Biochemist: Flavin-dependent thymidylate synthase poses a mixed chemical problem here: small nonpolar helix side chains lie beside acidic ones, and a nearby loop offers its backbone. A binder has to fit closely and still satisfy charge. The binder is a nanobody, and both chains are numbered sequentially as shown.
Target sequence: MKIRLINHPRDPDRICAAAALSCYSREPSAAIFENITDENARKAIAKIVGMGHLSVIEHANFTFSIEGVSRALTHQLVRHRIASYSQQSQRYVSMDRAEYIVPPSIAADPESLRRYEALMDVIWKEYAKLCENAPKEDARYVLPNACNTNITVTMNARELWHFFTLRCCRRAQWEIRKMAWYMLEAARKTSPILFENAGPACVRGPCPEGEYSCGKPVRKGETPSDLDEEVLVGKPSQE
Starting nanobody: QVQLQESGGGLVQAGGSLRLSCAASGNTSRINSMGWYRQAPGKEREFVAAIPRLGSTVYADSVKGRFTISRDNAKNTVYLQMNSLKPEDTAVYYCASVSLGYWGQGTQVTVSS

Predicted starting complex, target first:
């Protein structure tokens, strides 16, 4: 899995802070943007987030290049509707390489791993044969959910906050959770003020799952070390 | 046909380190997961680690935190970094393709106390 932030605003924290303060100031946002300190930007952003005035952080857009993920992941990802997506097309791009994702639970058992990969080898052999006499858009019907894909995604900071709240949680499916944490780490590097309190709900308070809590709350600014592990909790993921 | 060639085995004292290499040659286009297995004298062959082309690396519980599997797809080579070696790690170590039935000849690792 390879995640790269390829486009963002020049000063995303300052843009959002200036927009927030302009609602309460006689000064235009251009003057505020020029003069605001990091401390005052943090205070302004913390205040608007705490008040639920999240439209102000929509002024910052972030574009990610995502490689080495399954189509099962992208089926889940595209349910986040306040975003722009461009995915590698199986209609126009041949899947002639046997490239697929192996889940940790399958890889952890040598017999399951052997069976999984043996099946994938058969699928790609048959896909190649079908492509000799049928169009790629029809031959792709045999390709599995595990099939590797690339996707470009653009989200504003408000949508990213929502995405990270849902997908950084240990109860989220392991693949999208790993991607979400990689995206959050990249966003923190460019927009530390906007994203300092971003992440699963447990960064900001008690776990909302109550008795179904995973028992491993994430602290502000931390990245979990268990991203390659399936998390077993008392209640299945809500996806 | 695919040929797998291990290297980097040898004699090492307990607490030491070794790095095993496995070079794949021939028609490697269908190889996905590569694995390391080991067989001690009088014991069955056991799983050590595996690395898919895409996805998470996996380890036997007996080697977690001490061994690291890695991969260089450009060189068609898989590595096993073995740290904090114990006498119980003494075995012949085999490189394998997980699903295609290709095995190396093995390399001896001996950990003295």
């Amino acid at each position: 899995m390879k995640i790269r932030l390829i486009n963002h605003p020049r000063d995303p924290d300052r843009i959002c802070a200036a927009a927030a303060l302009s609602c309460y100031s006689r000064e235009p946002s251009a003057a505020i943007f020029e003069n605001i300190t990091d401390e005052n930007a943090r205070k302004a952003i913390a205040k608007i987030v705490g008040m639920g005035h999240l439209s102000v952080i929509e002024h910052a857009n972030f574009t990610f290049s995502i490689e080495g993920v399954s189509r099962a992941l992208t089926h889940q990802l595209v349910r986040h509707r306040i975003a722009s997506y461009s995915q590698q097309s199986q209609r126009y791009v041949s899947m002639d390489r046997a490239e697929y994702i192996v889940p940790p639970s399958i890889a952890a058992d040598p017999e399951s791993l052997r069976r999984y990969e043996a099946l994938m080898d058969v699928i790609w052999k048959e896909y190649a044969k079908l492509c000799e006499n049928a169009p790629k858009e029809d031959a792709r019907y045999v390709l599995p959910n595990a099939c590797n894909t690339n996707i470009t995604v653009t989200m504003n900071a408000r949508e990213l906050w929502h995405f990270f709240t849902l997908r950084c949680c240990r109860r989220a499916q392991w693949e999208i959770r790993k991607m979400a944490w990689y995206m959050l780490e990249a966003a923190r590097k460019t927009s530390p003020i906007l994203f300092e309190n971003a992440g699963p709900a447990c960064v900001r308070g008690p776990c909302p799952e109550g008795e179904y809590s995973c028992g491993k709350p994430v602290r502000k600014g931390e990245t979990p070390s268990d991203l390659d592990e399936e998390v077993l909790v008392g209640k299945p993921s809500q996806e | 046909q695919v040929q797998l060639q291990e290297s980097g085995g040898g004699l090492v004292q307990a607490g030491g380190s070794l790095r095993l290499s496995c070079a794949a040659s021939g028609n490697t286009s269908r190889i996905n997961s590569m694995g390391w297995y080991r067989q001690a004298p009088g014991k069955e062959r056991e799983f050590v680690a595996a690395i898919p082309r895409l996805g998470s690396t996996v380890y036997a519980d007996s080697v977690k935190g001490r061994f690291t599997i890695s991969r260089d797809n450009a060189k068609n080579t898989v590595y096993l970094q073995m740290n904090s070696l114990k006498p119980e790690d003494t075995a012949v170590y085999y490189c394998a393709s997980v699903s295609l039935g290709y095995w190396g000849q093995g390399t001896q690792v001996t950990v003295s106390s």
Which target residues matter?

Structural biologist: On the target, A107, A108, P110 and L113 form the nonpolar helical surface, with E117 and D121 further along. E99 to V102 make up the loop, and D228 and E229 add negative charge near K178. The structures are predicted, not measured, and each binding effect is a computed judgement from how a structure prediction model rates the interface.

Biochemist: The first variant is V58A + Y59R. In the template, binder V58 sits against target A107 and A108, while Y59 has no steady contact. Does the pair leave binding unchanged?

Structural biologist: No, predicted binding goes up, by a large margin, so A58 and R59 enter the template. A58 still meets A107 and A108 and adds P104. R59 forms a salt bridge with E229, and binder A50 now reaches A107. The likely reason is a smaller side chain against the helix plus a positive charge facing an acid, though the two mutations aren't separated.

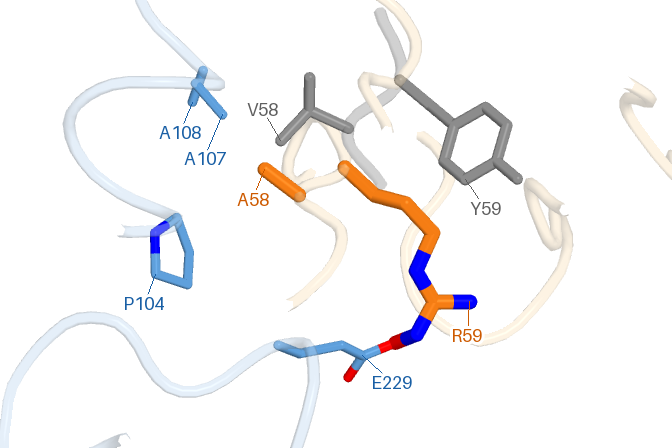
Close-up of V58A and Y59R, with the old side chains in gray, the new ones in orange and target residues P104, A107, A108 and E229 in blue. The close-ups each come from a single predicted structure, whose polar contacts are dashed; a bond that most other predictions lack is treated as absent in the text.

Biochemist: Next, N32F + L54S. N32 touches target Y100 and E117. L54 lies against E99, Y100, I101 and N148, and its backbone hydrogen-bonds with the backbone of V102. What does the pair do to the interaction?

Structural biologist: It loosens it severely, by prediction, and the template stays. The model finds no trustworthy placement, so there are no new contacts to read. Serine is too short and polar to replace leucine's nonpolar contacts, which may contribute, but F32 could be equally responsible.

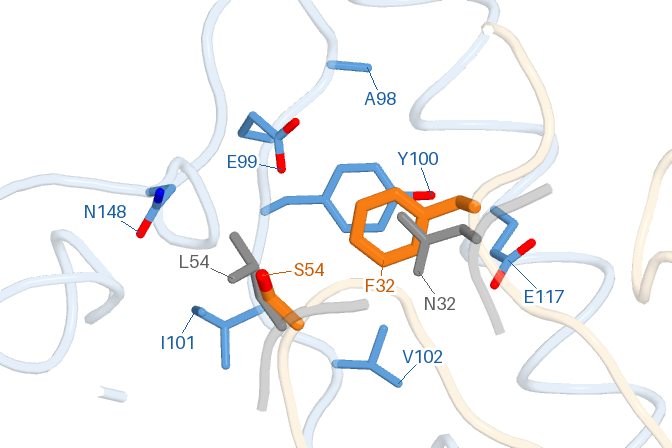
Close-up of N32F and L54S, with target residues A98, E99, Y100, I101, V102, E117 and N148.

Biochemist: True or false: S29Y + G55E strengthens binding to the target. S29 has no steady contact, and G55 only grazes I101, V102, W174 and K178.

Structural biologist: False; predicted binding is essentially unchanged, and the template is kept. Y29 still finds no steady partner. The backbone of E55 hydrogen-bonds to K178, and binder R30 gains a salt bridge with D121. Against that, L54 loses its backbone bond with V102, and S56 loses hydrogen bonds to K178 and D228. Gains and losses probably offset each other.

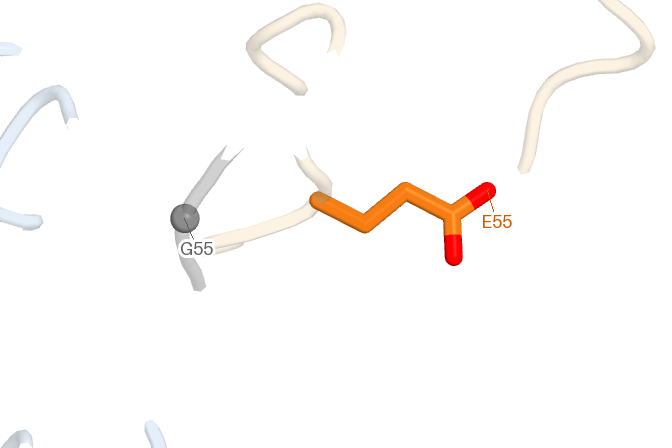
Close-up of G55E, with the old binder laid onto the new pose and no target residue close enough to be drawn.

Biochemist: For the G55N + V98N variant, which way does binding move? G55 has those same light contacts, and V98 rests against target P110.

Structural biologist: Downward: predicted binding deteriorates, and the mutations are dropped. The N55 side chain hydrogen-bonds to the backbone of M1 and G68, and N98's does so to the backbone of P110. But L54 loses E99, Y100 and its backbone bond with V102. The new polar contacts apparently don't repay that loss; which mutation causes it is unclear.

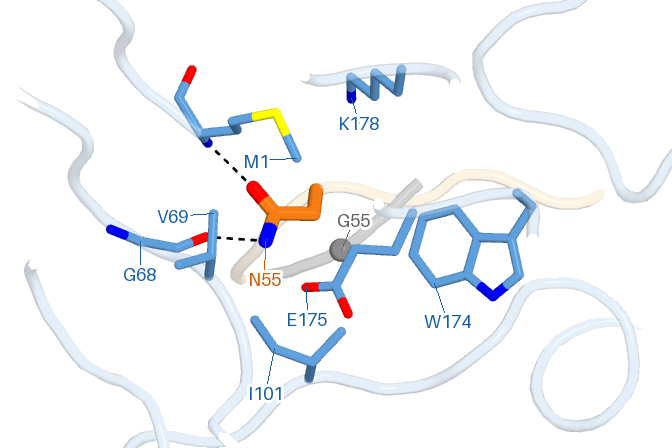
Close-up of G55N, with target residues M1, G68, V69, I101, W174, E175 and K178.

Biochemist: What is the net effect of P52I + R53Q? P52 sits against V102, and R53 has no steady contact.

Structural biologist: A large net loss in predicted binding, so the template stands. No reliable pose emerges, and the contacts can't explain why. P52 is the one with a contact to lose, but that doesn't prove it is to blame.

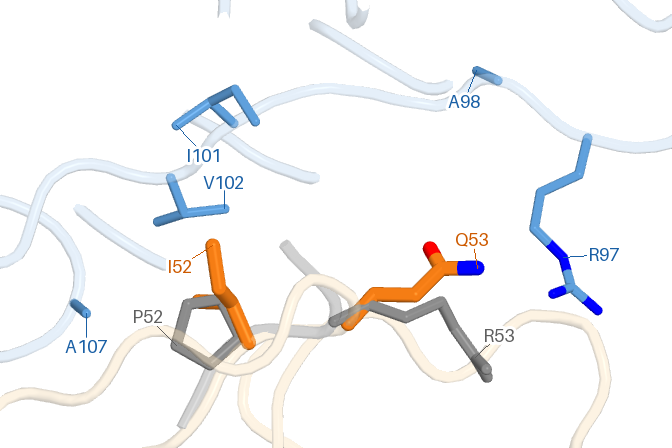
Close-up of P52I and R53Q, with the variant laid onto the earlier design's pose and target residues R97, A98, I101, V102 and A107.

Biochemist: Does L54F + V98E leave binding unchanged? L54 still has its loop contacts and N148, and V98 still touches P110.

Structural biologist: No, predicted binding goes down, and by a lot. The template holds, and again the model can't place the variant dependably. A charged E98 is a poor match for nonpolar P110, which may hurt, but the larger, aromatic F54 changes at the same time.

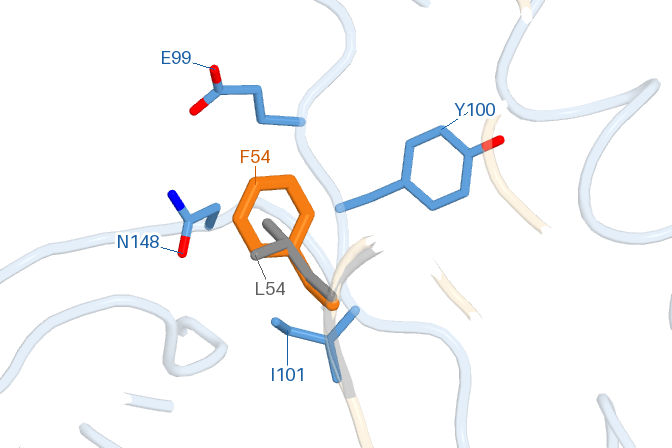
Close-up of L54F, with target residues E99, Y100, I101 and N148.

Biochemist: Now S33T + T57K. S33 touches L113 and hydrogen-bonds to E117 through both its backbone and its side chain. T57 lies just within reach of P104, D228 and E229. What happens to the interaction?

Structural biologist: It tightens, by prediction, and clearly so. T33 and K57 join the template. T33 keeps every contact S33 had, K57's contacts remain light, and N32 gains a hydrogen bond to E117. Lysine's positive charge near D228 and E229 may help, but the pair doesn't show which mutation matters.

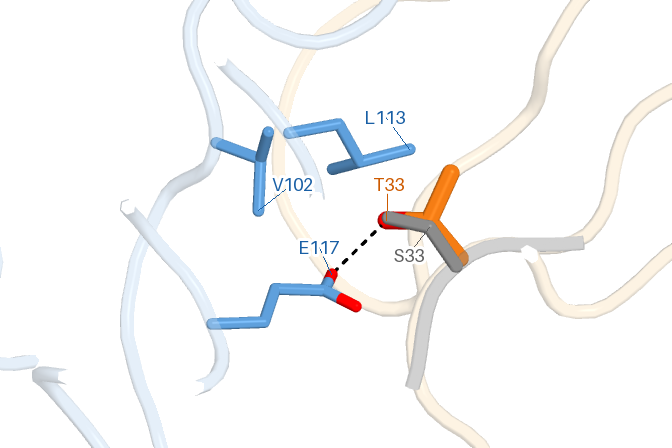
Close-up of S33T, with target residues V102, L113 and E117.

Biochemist: True or false: N32L + G55A improves binding. N32 now touches Y100 and E117 and hydrogen-bonds to E117; G55 is still lightly placed.

Structural biologist: False; predicted binding gets much weaker, and the template is retained. No dependable pose is available. Leucine can't make N32's side-chain hydrogen bond to E117, a plausible cost, though A55 can't be cleared.

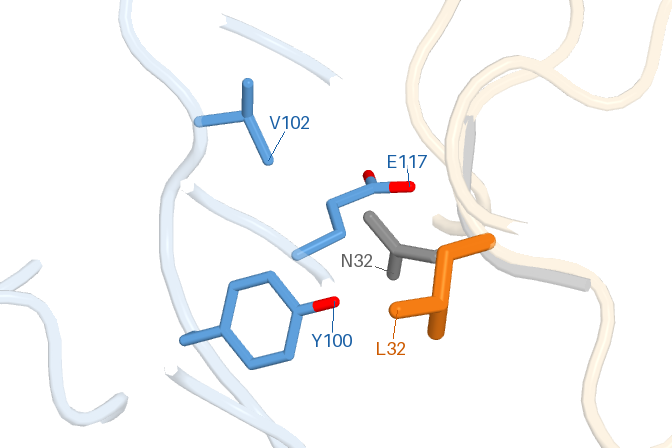
Close-up of N32L, with the variant laid onto the earlier design's pose and target residues Y100, V102 and E117.

Biochemist: N32Q + T33K keeps position 32 polar and puts a positive charge beside E117, which both template residues hydrogen-bond. T33 also touches L113. Which direction?

Structural biologist: Sharply downward in the prediction, so neither mutation is kept. The model gives no credible arrangement. Both new side chains are longer, and this close contact may not have room for them; opposite charge alone evidently doesn't rescue the pair.

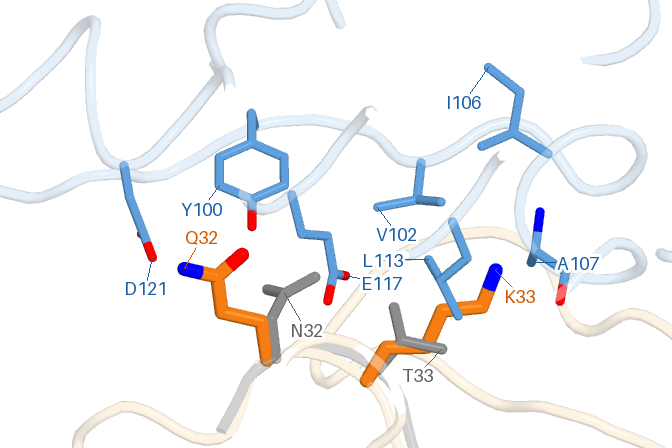
Close-up of N32Q and T33K, with target residues Y100, V102, I106, A107, L113, E117 and D121 and the variant laid onto the earlier design's pose.

Biochemist: What is the net effect of R30K + L54M? R30 lies at the edge of D121, and L54 has its usual nonpolar and backbone contacts.

Structural biologist: No net effect is predicted, and the template remains as it was. M54 keeps E99, I101, N148 and the backbone bond with V102, losing only Y100. K30 sits near K125, a like charge, and N32 loses its hydrogen bond to E117. Methionine is also flexible and nonpolar, which may be why the loop contacts largely survive.

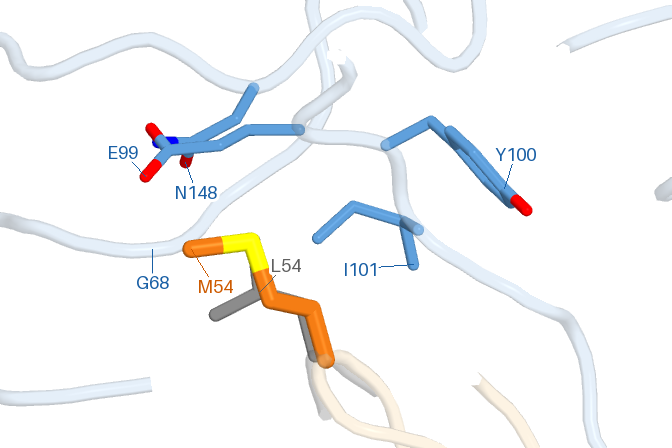
Close-up of L54M, with target residues G68, E99, Y100, I101 and N148.

Biochemist: Does N32L + G55S leave binding unchanged? The template contacts are N32 with Y100 and E117, and G55's slight ones.

Structural biologist: No, a large drop is predicted, and the template survives. There is no pose firm enough to interpret. Losing asparagine's polar group is again a reasonable suspect, with S55 as the confounder.

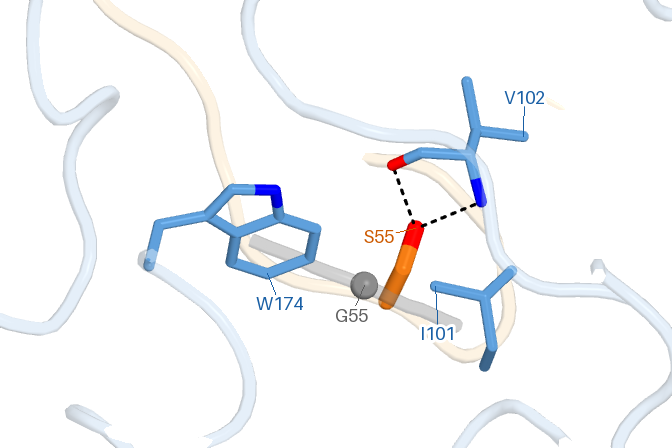
Close-up of G55S, with target residues I101, V102 and W174.

Biochemist: And L54M + A58L? A58 touches P104 and A108, and L54 is as before. What does the pair do?

Structural biologist: It loosens the interaction greatly, by prediction, and is set aside. M54 makes the same contacts as in the R30K pair. L58 touches P104, A107 and A108, but F47 loses A108, A50 loses A107, and N32 swaps E117 for Y100 as its hydrogen-bond partner. Since M54 was tolerated earlier, the bulk of L58 is the likelier problem.

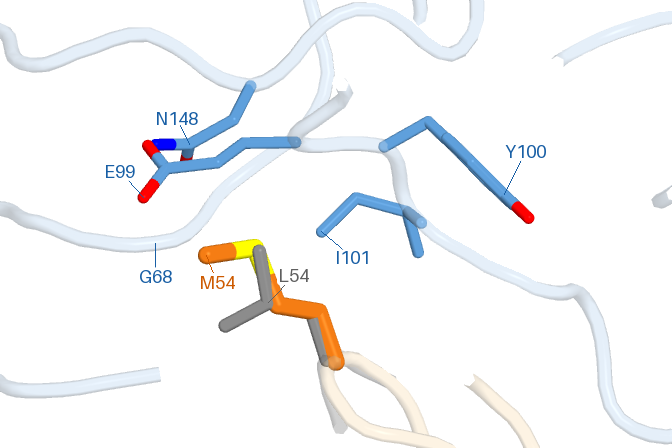
Close-up of L54M in the variant that also carries A58L, with target residues G68, E99, Y100, I101 and N148.

Biochemist: True or false: N32L + S56P strengthens binding. S56 touches P104, W174 and D228 and hydrogen-bonds to K178; N32 has its Y100 and E117 contacts.

Structural biologist: False; predicted binding gets weaker, and the template is unchanged. L32 keeps only contact with E117. P56 still touches P104, W174 and D228 but loses the bond to K178. Each mutation removes a side-chain hydrogen bond, which probably accounts for some of the loss.

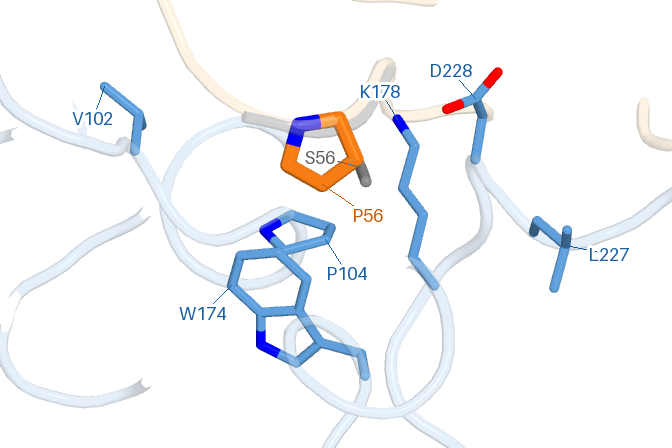
Close-up of S56P, with target residues V102, P104, W174, K178, L227 and D228.

Biochemist: For T33V + S99T, which direction? T33 touches L113 and has two hydrogen bonds to E117; S99 touches and hydrogen-bonds to E117.

Structural biologist: Strongly downward, by prediction, so T33 and S99 stay. T99 keeps its contacts, while V33 touches L113 and E117 without hydrogen bonds. The whole pose shifts, and N32 leaves E117. Valine's side chain can't hydrogen-bond, a likely contributor.

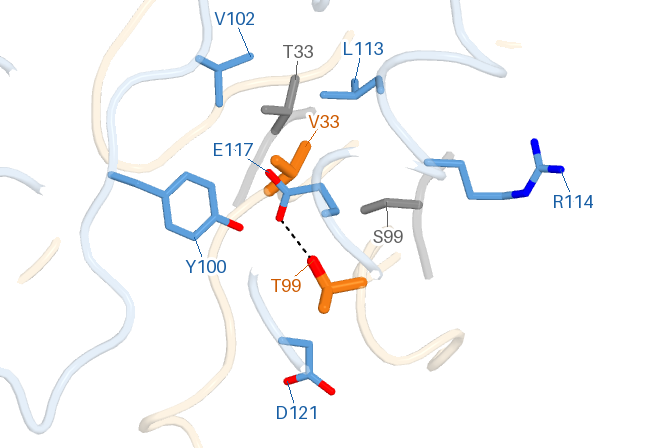
Close-up of T33V and S99T, with target residues Y100, V102, L113, R114, E117 and D121.

Biochemist: What is the net effect of G55H + S99K, given S99's bond to E117 and G55's light contacts?

Structural biologist: A heavy net loss in predicted binding, leaving the template intact. The model offers no reliable pose, so the cause stays open. Both side chains grow considerably, and bulk is one possibility.

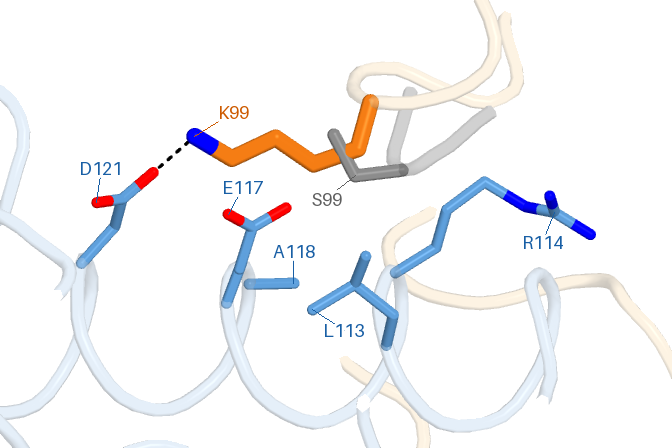
Close-up of S99K, with target residues L113, R114, E117, A118 and D121.

Biochemist: Does L54S + A58I leave binding unchanged? L54 covers the loop and N148, and A58 meets P104 and A108.

Structural biologist: No, predicted binding falls steeply, and the template stands. Its pose can't be trusted either. S54 gives up nonpolar reach and I58 adds bulk; either could be at fault.

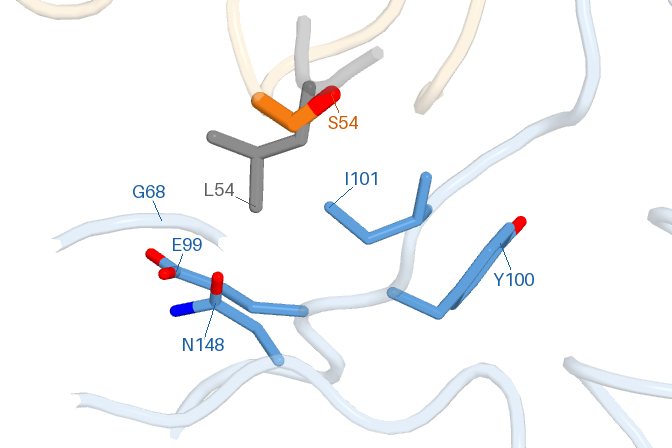
Close-up of L54S, with target residues G68, E99, Y100, I101 and N148.

Biochemist: So which design finishes best?

Structural biologist: The template with V58A, Y59R, S33T and T57K, predicted to bind far better than the start, with moderate confidence in its interface.
Final nanobody: QVQLQESGGGLVQAGGSLRLSCAASGNTSRINTMGWYRQAPGKEREFVAAIPRLGSKARADSVKGRFTISRDNAKNTVYLQMNSLKPEDTAVYYCASVSLGYWGQGTQVTVSS

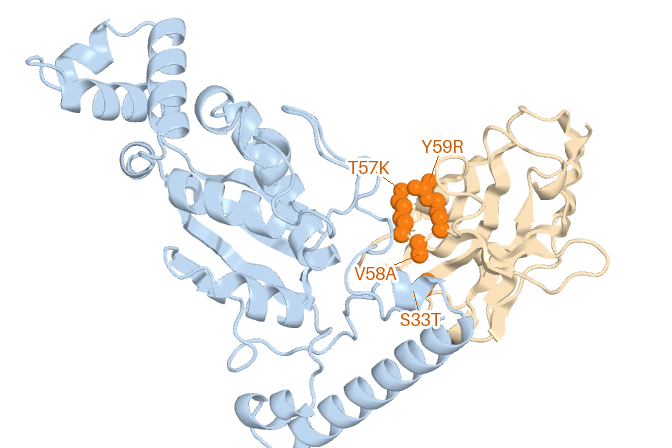
The whole final complex, with the target in pale blue, the binder in pale orange and the side chains that differ from the start as orange spheres.

Biochemist: What does this target want from a binder?

Structural biologist: The predictions favor a small residue at 58, where alanine fits against P104 and A108; leucine and isoleucine both appear in losing pairs. At 54 they favor a flexible nonpolar side chain: leucine, with methionine tolerated once, while serine and phenylalanine fare badly in pairs. Around E117, keep N32, a small hydroxyl residue at 33, and S99. Every N32 replacement tried loses, though always alongside another mutation.

Arginine at 59 suits E229, and lysine at 57 is acceptable near the acids. Keep P52 against V102, S56 near K178 and V98 against P110, with less certainty, since their replacements were only tested in pairs. G55 has no proven better substitute. Above all, avoid bulk against the helix and don't trade the nonpolar loop contacts for scattered polar ones.